# A minibinder against a bacterial Lrp/AsnC family transcriptional regulator

Target sequence: MYKLDNTNREILSILQNDGSITNADLARKVGLAPASTLERVRKLENSGIISGYAALVNHEKVGVPILAIVEITMSDHSAASIKAFQDAVQEIPEILECYHVAGEKDFILKIVAKDIPDYERLAVAEIAVIPNLGRVSTMFVLSTKKQRTSIPL

Starting binder sequence: SDEAAKEFRKFLEGYRKQFEKILEYLEEVPAEEKANALDRAIGFFSFAVLELKIELKRLKGASDELARLVYKLADEYAEKFAAAYEKAAEEEKQ

The two are predicted to dock like this:
């Protein structure tokens, strides 16, 4: 486990909540000179502890309000079938997350769509055609009660 | 087979539970959002019924009993979603 000092923990905490903060403001908040702060941020980026920066988008306000959690069971659990499924998922931009899970199901997906007919097209034309797919079970998300991206440190 | 029929009943019951949760949710949605929520719920219901019918046709040895269960579920919830729509329309007039 990589060990972080308290200053780097504070930098990560601030950046996870405001990635657009200027280096000057970040330095003020952590009590360091701007040059020292920049050096620390660069090391966190280069080490991969900071994996990237991205805007958080409200999917309901950009015309893709449908959110579904999808459980997948494969009919064939060979390594080739698992890899083919994973590769197919990479080509479908509406699939935001895909987890290969331990348990009765094989994959858990998070999917967005413009409306229910759009979701039906995706499910039938893009997902159901993936080889060796067993059962696809859709759970539509009624509302999102918590959506936290920051990891507590 | 009996195993396939058991799995299908579980699949069907899963959708029944989702329909009940959606109907409960519709009771709590603010009036201003209710029309959109109803449109989405009816769309999901239609998709779920279609998916159940497709999976029923894929079953080897699918029985008239399983088909009857799917159509009974579809009829039951078509009535419940229609009632929710009428209730929302009445509340809008007030």
């Amino acid at each position: 486990m990589y060990k972080l000092d308290n200053t780097n923990r504070e930098i990560l905490s601030i950046l996870q909540n405001d990635g657009s903060i200027t280096n000057a403001d970040l330095a003020r908040k952590v009590g360091l000179a701007p040059a020292s702060t920049l050096e620390r941020v660069r090391k966190l980026e280069n080490s991969g502890i900071i994996s990237g920066y991205a805007a958080l988008v409200n999917h309901e306000k950009v015309g893709v309000p449908i959110l579904a959690i999808v459980e997948i069971t494969m009919s064939d659990h060979s390594a080739a079938s698992i890899k083919a499924f994973q590769d197919a998922v990479q080509e479908i931009p509406e699939i935001l997350e895909c987890y290969h899970v331990a348990g009765e199901k094989d994959f858990i997906l998070k999917i967005v769509a413009k409306d229910i007919p759009d979701y039906e097209r995706l499910a039938v034309a893009e997902i159901a055609v993936i080889p060796n797919l067993g059962r696809v079970s859709t759970m539509f998300v009624l509302s999102t009660k918590k959506q936290r991206t920051s990891i507590p440190l | 087979s009996d195993e396939a029929a058991k799995e299908f009943r579980k699949f069907l019951e899963g959708y029944r539970k989702q329909f009940e949760k959606i109907l409960e949710y519709l009771e709590e949605v603010p009036a201003e959002e209710k029309a959109n929520a109803l449109d989405r719920a009816i769309g999901f219901f239609s998709f779920a019924v279609l998916e159940l019918k497709i999976e029923l046709k894929r079953l080897k040895g699918a029985s008239d009993e399983l088909a009857r269960l799917v159509y009974k579920l579809a009829d039951e919830y078509a009535e419940k979603f229609a009632a929710a729509y009428e209730k929302a329309a009445e509340e809008e007039k007030q």

The target is a bacterial transcriptional regulator of the Lrp/AsnC family, and the binder is a helical protein of 94 residues. All structures and outcomes described here are computed; none comes from an experiment.

The site combines a target strand running from Gly134 to Phe140, the loop residue Leu142 just beyond it, and a helix bearing Ile116, Tyr119, Glu120 and Ala123. In the starting design, the binder's first helix follows the strand and loop with Phe11, Gln18, Ile22 and Tyr25. Its second helix meets the strand with Phe44 and Glu55, and the target helix with Phe47 and Leu50.

Each mutant is made from the best design so far, called the current lead, and compared with it. Changes made together share one outcome, so their separate effects can only be inferred.

## The target strand and its flanks

The first mutant combines E7R, F44D and E55Q. In the starting binder, Glu7 grazes the target's Arg135, Phe44 rests on its Phe140, and Glu55 forms a salt bridge with Arg135. The mutant ranks far worse, and the model cannot place it reliably on the target. Each change has a plausible cost: aspartate puts a charge against an aromatic ring, glutamine gives up the salt bridge, and arginine brings a positive charge toward Arg135.

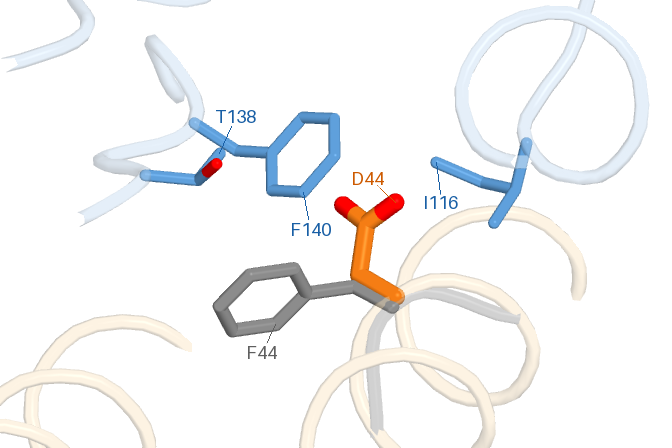
F44D, with the mutant laid onto the earlier design's pose, is shown near Ile116, Thr138 and Phe140, with the old side chain gray, the new one orange and target residues blue. Dashes in these pictures mark polar contacts in a single prediction; a bond that most other predictions lack is treated as absent in the text.

Next come I22V, G43W and E51I. The binder's Ile22 lies against the target's Leu142, while Gly43 and Glu51 only brush the target's Ile116 and Val136, respectively. Predicted binding is much weaker, with no dependable bound arrangement. Tryptophan may be too large for the space over Ile116, valine shortens the reach toward Leu142, and isoleucine cannot hydrogen bond to the strand through its side chain.

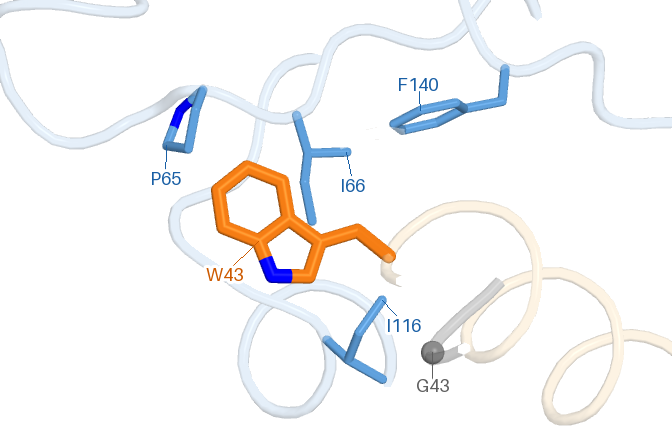
G43W is shown with the target's Pro65, Ile66, Ile116 and Phe140.

Y15Q and E51L alter two binder residues at the edge of contact, Tyr15 near the target's Thr138 and Glu51 near its Val136. The pair is computed to be unfavorable, and the docking becomes uncertain. The slim original contacts explain little, though this is another loss with a hydrophobic residue at position 51, which may need a polar group.

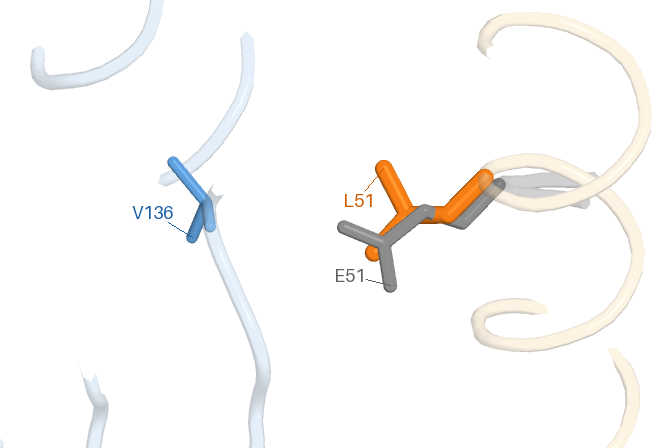
E51L is shown beside the target's Val136.

F11Y and K21R both fall on the binder's first helix, where Phe11 leans on the target's Arg135 and Ser137 and Lys21 just reaches Leu142. This mutant ranks about level with the current lead and is not carried forward. Tyr11 keeps the ring's contacts and adds a hydrogen bond to the backbone of Val136, Arg21 has no lasting contact, and binder Phe44 gains one with Thr138. Tyrosine appears to be tolerated, but an added hydrogen bond need not bring a net gain, perhaps because its partners must give up water to form it.

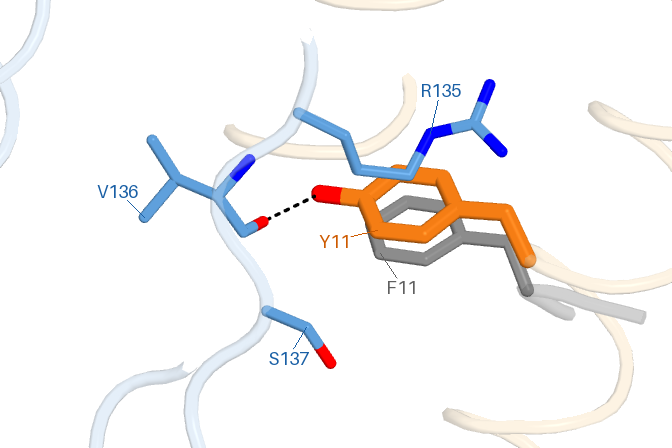
F11Y is shown against the target's Arg135, Val136 and Ser137.

Another mutant pairs F11W with R40K, replacing the binder's phenyl ring over Arg135 and Ser137 and an arginine that skims the target's Pro65, Ile66 and Ile116. It is predicted to bind more weakly, and its position on the target is unsettled. Tryptophan may overfill a spot that accepts phenylalanine or tyrosine. Lysine keeps the charge at position 40 but lacks arginine's broad, flat end.

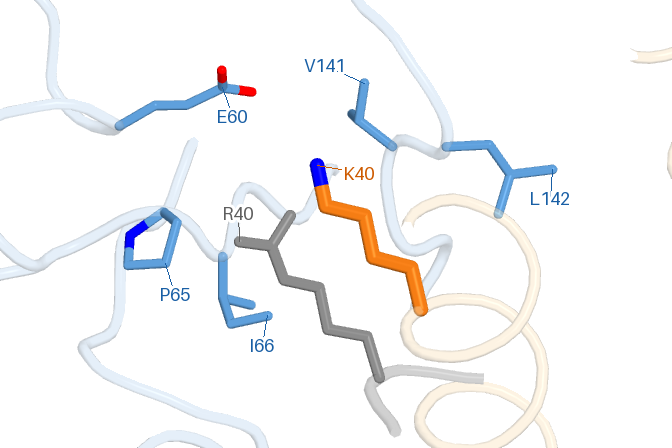
R40K is shown with the target's Glu60, Pro65, Ile66, Val141 and Leu142.

F11T and E55D change the binder's ring and salt-bridging acid, both of which meet the target's Arg135. The result ranks worse and yields no trustworthy complex. Both side chains become shorter, so threonine probably covers less of the strand and aspartate may fall short of the arginine despite its matching charge.

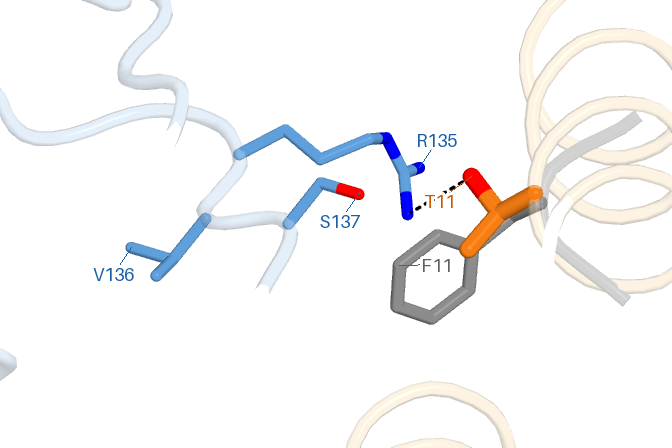
F11T is shown beside the target's Arg135, Val136 and Ser137.

## Around the target helix and Phe140

K10N changes a binder lysine with no regular target contact, and R40W changes the arginine at the fringe of the target's Pro65, Ile66 and Ile116. Together they are computed to be unfavorable, leaving the binding mode unresolved. Both mutants that replace Arg40 have now lost ground, so it may matter more than its light contact suggests, though neither isolates it.

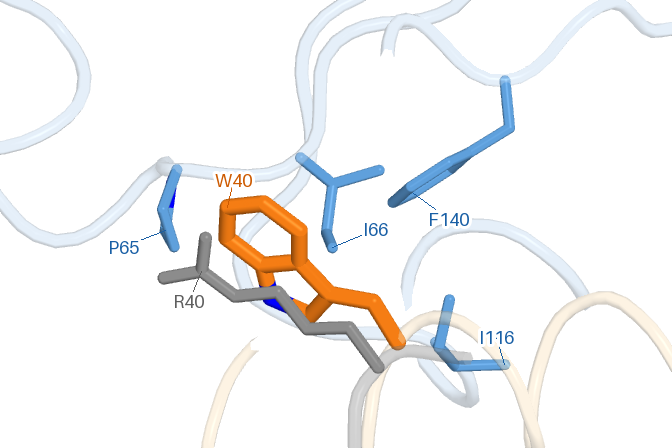
R40W is shown with the target's Pro65, Ile66, Ile116 and Phe140.

G43W returns, now with L50F. The binder's Gly43 sits just off the target's Ile116, and Leu50 lies against its Glu120. The model predicts weaker binding and finds no convincing placement. Two larger aromatic side chains on the same helix may hold it away from the target.

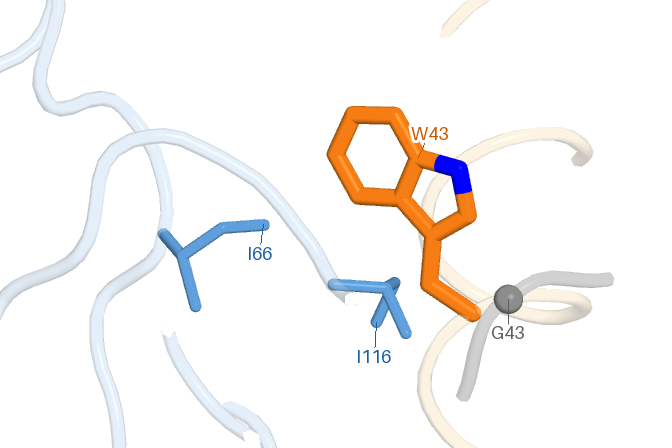
G43W is shown near the target's Ile66 and Ile116.

F44L and F47K replace neighboring binder rings. Phe44 contacts the target's Phe140, and Phe47 nestles among its Tyr119, Glu120, Ala123 and Thr138. This mutant ranks far worse and has no reliable docked structure. Although lysine could in principle pair with Glu120, it probably fills this largely nonpolar hollow poorly and pays a price for burying its charge. The effect of leucine at position 44 cannot be separated out.

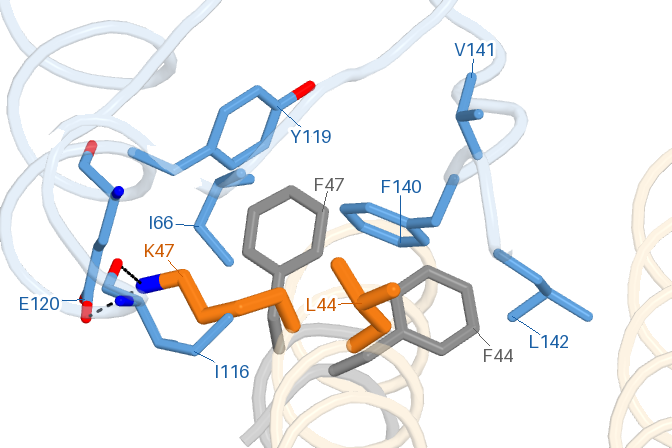
F47K and F44L are shown with target residues including Ile116, Tyr119, Glu120 and Phe140.

The next mutant carries F11A, K21R and F47Y, changing the binder's ring over Arg135 and Ser137, the lysine near Leu142, and the ring between the target helix and Thr138. Binding is predicted to be much weaker, again without a settled complex. K21R was part of a neutral mutant earlier, so suspicion falls on the other two. Alanine removes most of the contact surface at position 11, and the hydroxyl of Tyr47 may find neither room nor a partner.

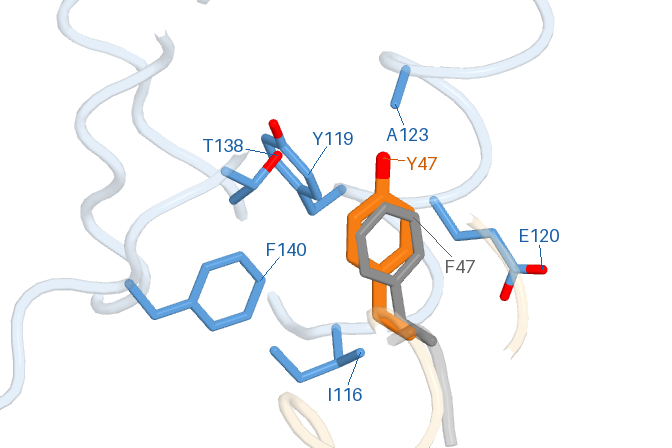
F47Y is shown among the target's Ile116, Tyr119, Glu120, Ala123, Thr138 and Phe140.

## Thr138, Ile116 and the Leu142 loop

Y15K and G43E replace binder residues that make only glancing contact, Tyr15 with the target's Thr138 and Gly43 with its Ile116. The mutant ranks far better and becomes the current lead. Lys15 hydrogen bonds to the backbone of Thr138, and Glu43 settles against Ile116. Elsewhere on the binder, Phe44 gains contact with Ile116 and Glu51 with Ser137 and Thr138, while Gln18 loses its contact with Met139.

A slender lysine can probably reach a backbone carbonyl that tyrosine could not. Glutamate offers Ile116 a flexible carbon chain without tryptophan's bulk, and it also favors a helix more than glycine does. Either change, or both, may account for the gain.

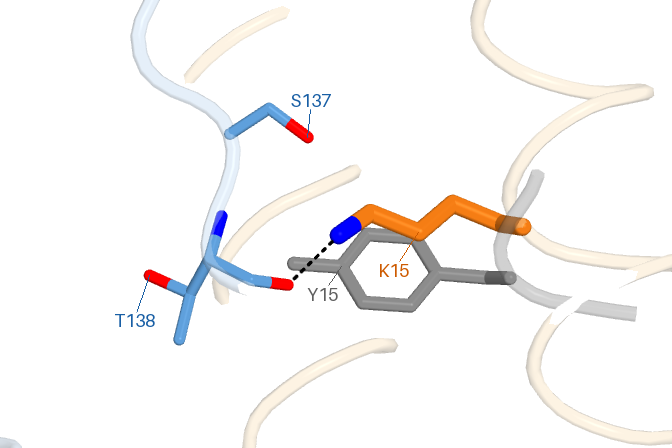
Y15K is shown with the target's Ser137 and Thr138.

On this background come K21A and F44M. The binder's Lys21 is marginally in touch with the target's Leu142, and Phe44 now contacts Ile116, Phe140 and Leu142. This mutant is predicted to bind more tightly, and both changes are kept. Ala21 remains at the margin of Leu142, while Met44 holds Ile116 and Phe140 but lets go of Leu142. Since no contact is added, the reason is unclear. Flexible, unbranched methionine may fit this patch more comfortably, or alanine may steady the first helix.

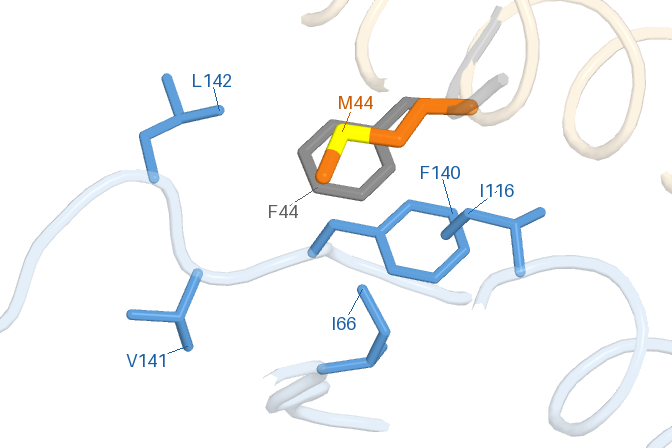
F44M is shown with the target's Ile66, Ile116, Phe140, Val141 and Leu142.

Y25H and A48L follow. The binder's Tyr25 rests on the target's Leu142 and hydrogen bonds to its backbone, whereas Ala48 has no sustained target contact. The pair is computed to be favorable and joins the current lead. His25 preserves both interactions, and Leu48 reaches the target's Phe140. That added hydrophobic contact is the likeliest benefit. It comes with apparent costs: binder Lys15 loses its bond to Thr138, Glu55 loses its packing and backbone bond with Val136, and Arg58 sits close to the like-charged Arg135.

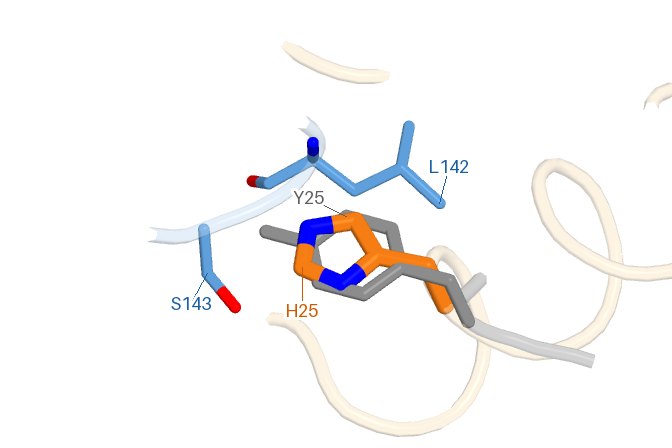
Y25H is shown beside the target's Leu142 and Ser143.

## Glu120, the strand edge and the binder's own framework

E7K changes a binder glutamate now lying near the target's negatively charged Glu104, and L50I changes the leucine against its Glu120. The mutant ranks worse, so the current lead stands. Lys7 finds no stable partner, and Ile50 only grazes Glu120. Several other features look helpful: binder Lys15 bonds to Ser137, Glu55 recovers its Val136 contacts, and the like-charge pairings at positions 7 and 58 disappear. The loss may therefore come from isoleucine, which branches close to the backbone and seems to reach Glu120 less well than leucine.

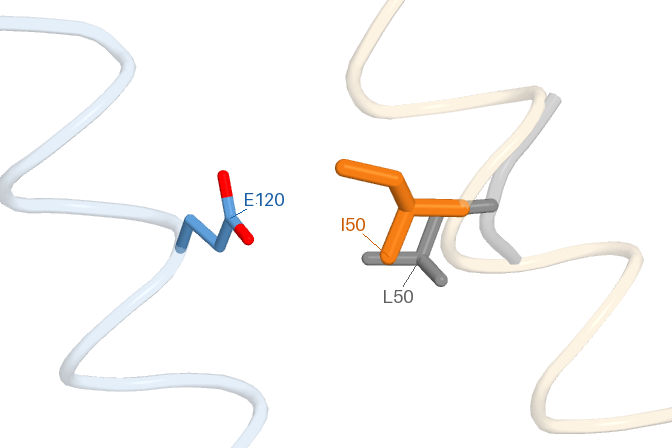
L50I is shown beside the target's Glu120.

Q18I and E51N alter binder residues that both hydrogen bond to the backbone of the target's Thr138. Glu51 also bonds to that threonine's side chain and lies against Ser137 and Thr138. Much weaker binding is predicted, and the model no longer commits to a placement. Isoleucine cannot replace glutamine's hydrogen bond, and asparagine is shorter than glutamate and uncharged, so the polar network on the strand probably comes apart.

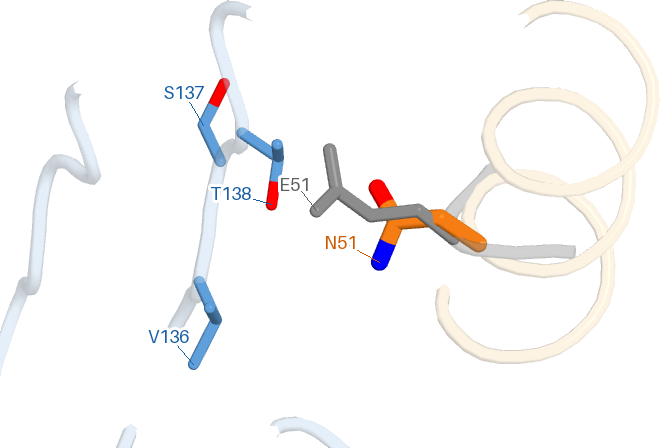
E51N is shown with the target's Val136, Ser137 and Thr138.

F47H and E51Y change the binder's ring among the target's Tyr119, Glu120, Ala123, Thr138 and Phe140, along with the glutamate bonded to Thr138. The combination is computed to be strongly unfavorable. His47 keeps Tyr119, Glu120 and Phe140 but loses Ala123 and Thr138, and Tyr51 rests on Val136 with none of glutamate's hydrogen bonds. Binder Leu50 also leaves Glu120, and Arg58 moves away from Gly134 and Arg135. A smaller, more polar ring and a bulky replacement for the acid seem to loosen the second helix, particularly around Thr138.

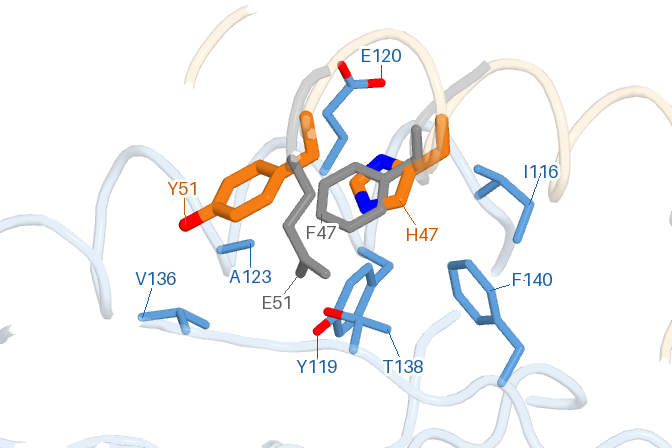
F47H and E51Y are shown with target residues including Tyr119, Glu120, Ala123, Val136, Thr138 and Phe140.

L52I, Y85S and A88V change one residue on the binder's second helix and two on its third, none in steady contact with the target. This mutant is predicted to bind more tightly and becomes the current lead. The new side chains also stay clear of the target, yet binder Lys15 now bonds to Ser137 and the backbone of Thr138, and Gln18 to the backbone of Phe140. The effect is presumably indirect, perhaps a small adjustment in how the binder's helices sit together.

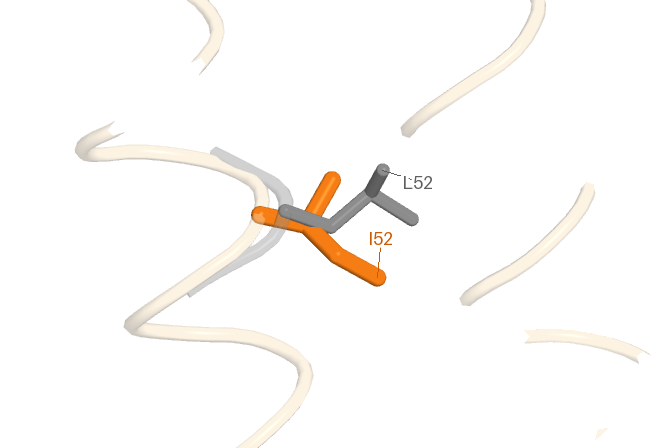
L52I is shown on the binder, with no target residue near enough to be drawn.

## The resulting design

The best design overall carries Y15K, K21A, Y25H, G43E, F44M, A48L, L52I, Y85S and A88V. It ranks far better than the starting binder, and its interface is predicted with confidence.

Final binder sequence: SDEAAKEFRKFLEGKRKQFEAILEHLEEVPAEEKANALDRAIEMFSFLVLEIKIELKRLKGASDELARLVYKLADEYAEKFAAASEKVAEEEKQ

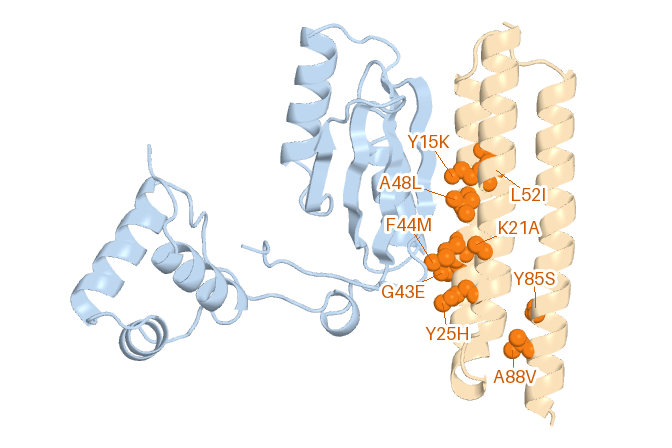
The whole final complex is shown with the target pale blue, the binder pale orange and the side chains that differ from the start as orange spheres.

## What this target wants from a binder

The predictions favor a hydrophobic center between the target's helix and Phe140. Binder Phe47 fills the hollow formed by Tyr119, Glu120, Ala123, Thr138 and Phe140, and every mutant replacing it, whether with lysine, tyrosine or histidine, ranks far worse. Around it, the favored arrangement has Met44 against Ile116 and Phe140, Leu48 against Phe140, Leu50 against Glu120, and a flexible Glu43 over Ile116.

Along the target strand, the predictions favor long polar side chains that can reach its backbone. Binder Lys15, Gln18 and Glu51 converge on Thr138, and Glu55 pairs with Arg135 while bonding to Val136. At the edges, position 11 suits phenylalanine or tyrosine over Arg135 and Ser137, His25 covers Leu142, Arg40 meets the target's Ile66, and Arg58 lies against Leu133 and Gly134.

The changes to avoid, on these predictions, are tryptophan at binder positions 11, 40 or 43, small residues at 11, charge at 44 or 47, and any of the tested replacements for Leu50, Glu51 or Glu55. Every mutant carried several changes, so these preferences are inferences, firmest at positions 47 and 51, where varied substitutions repeatedly accompany losses.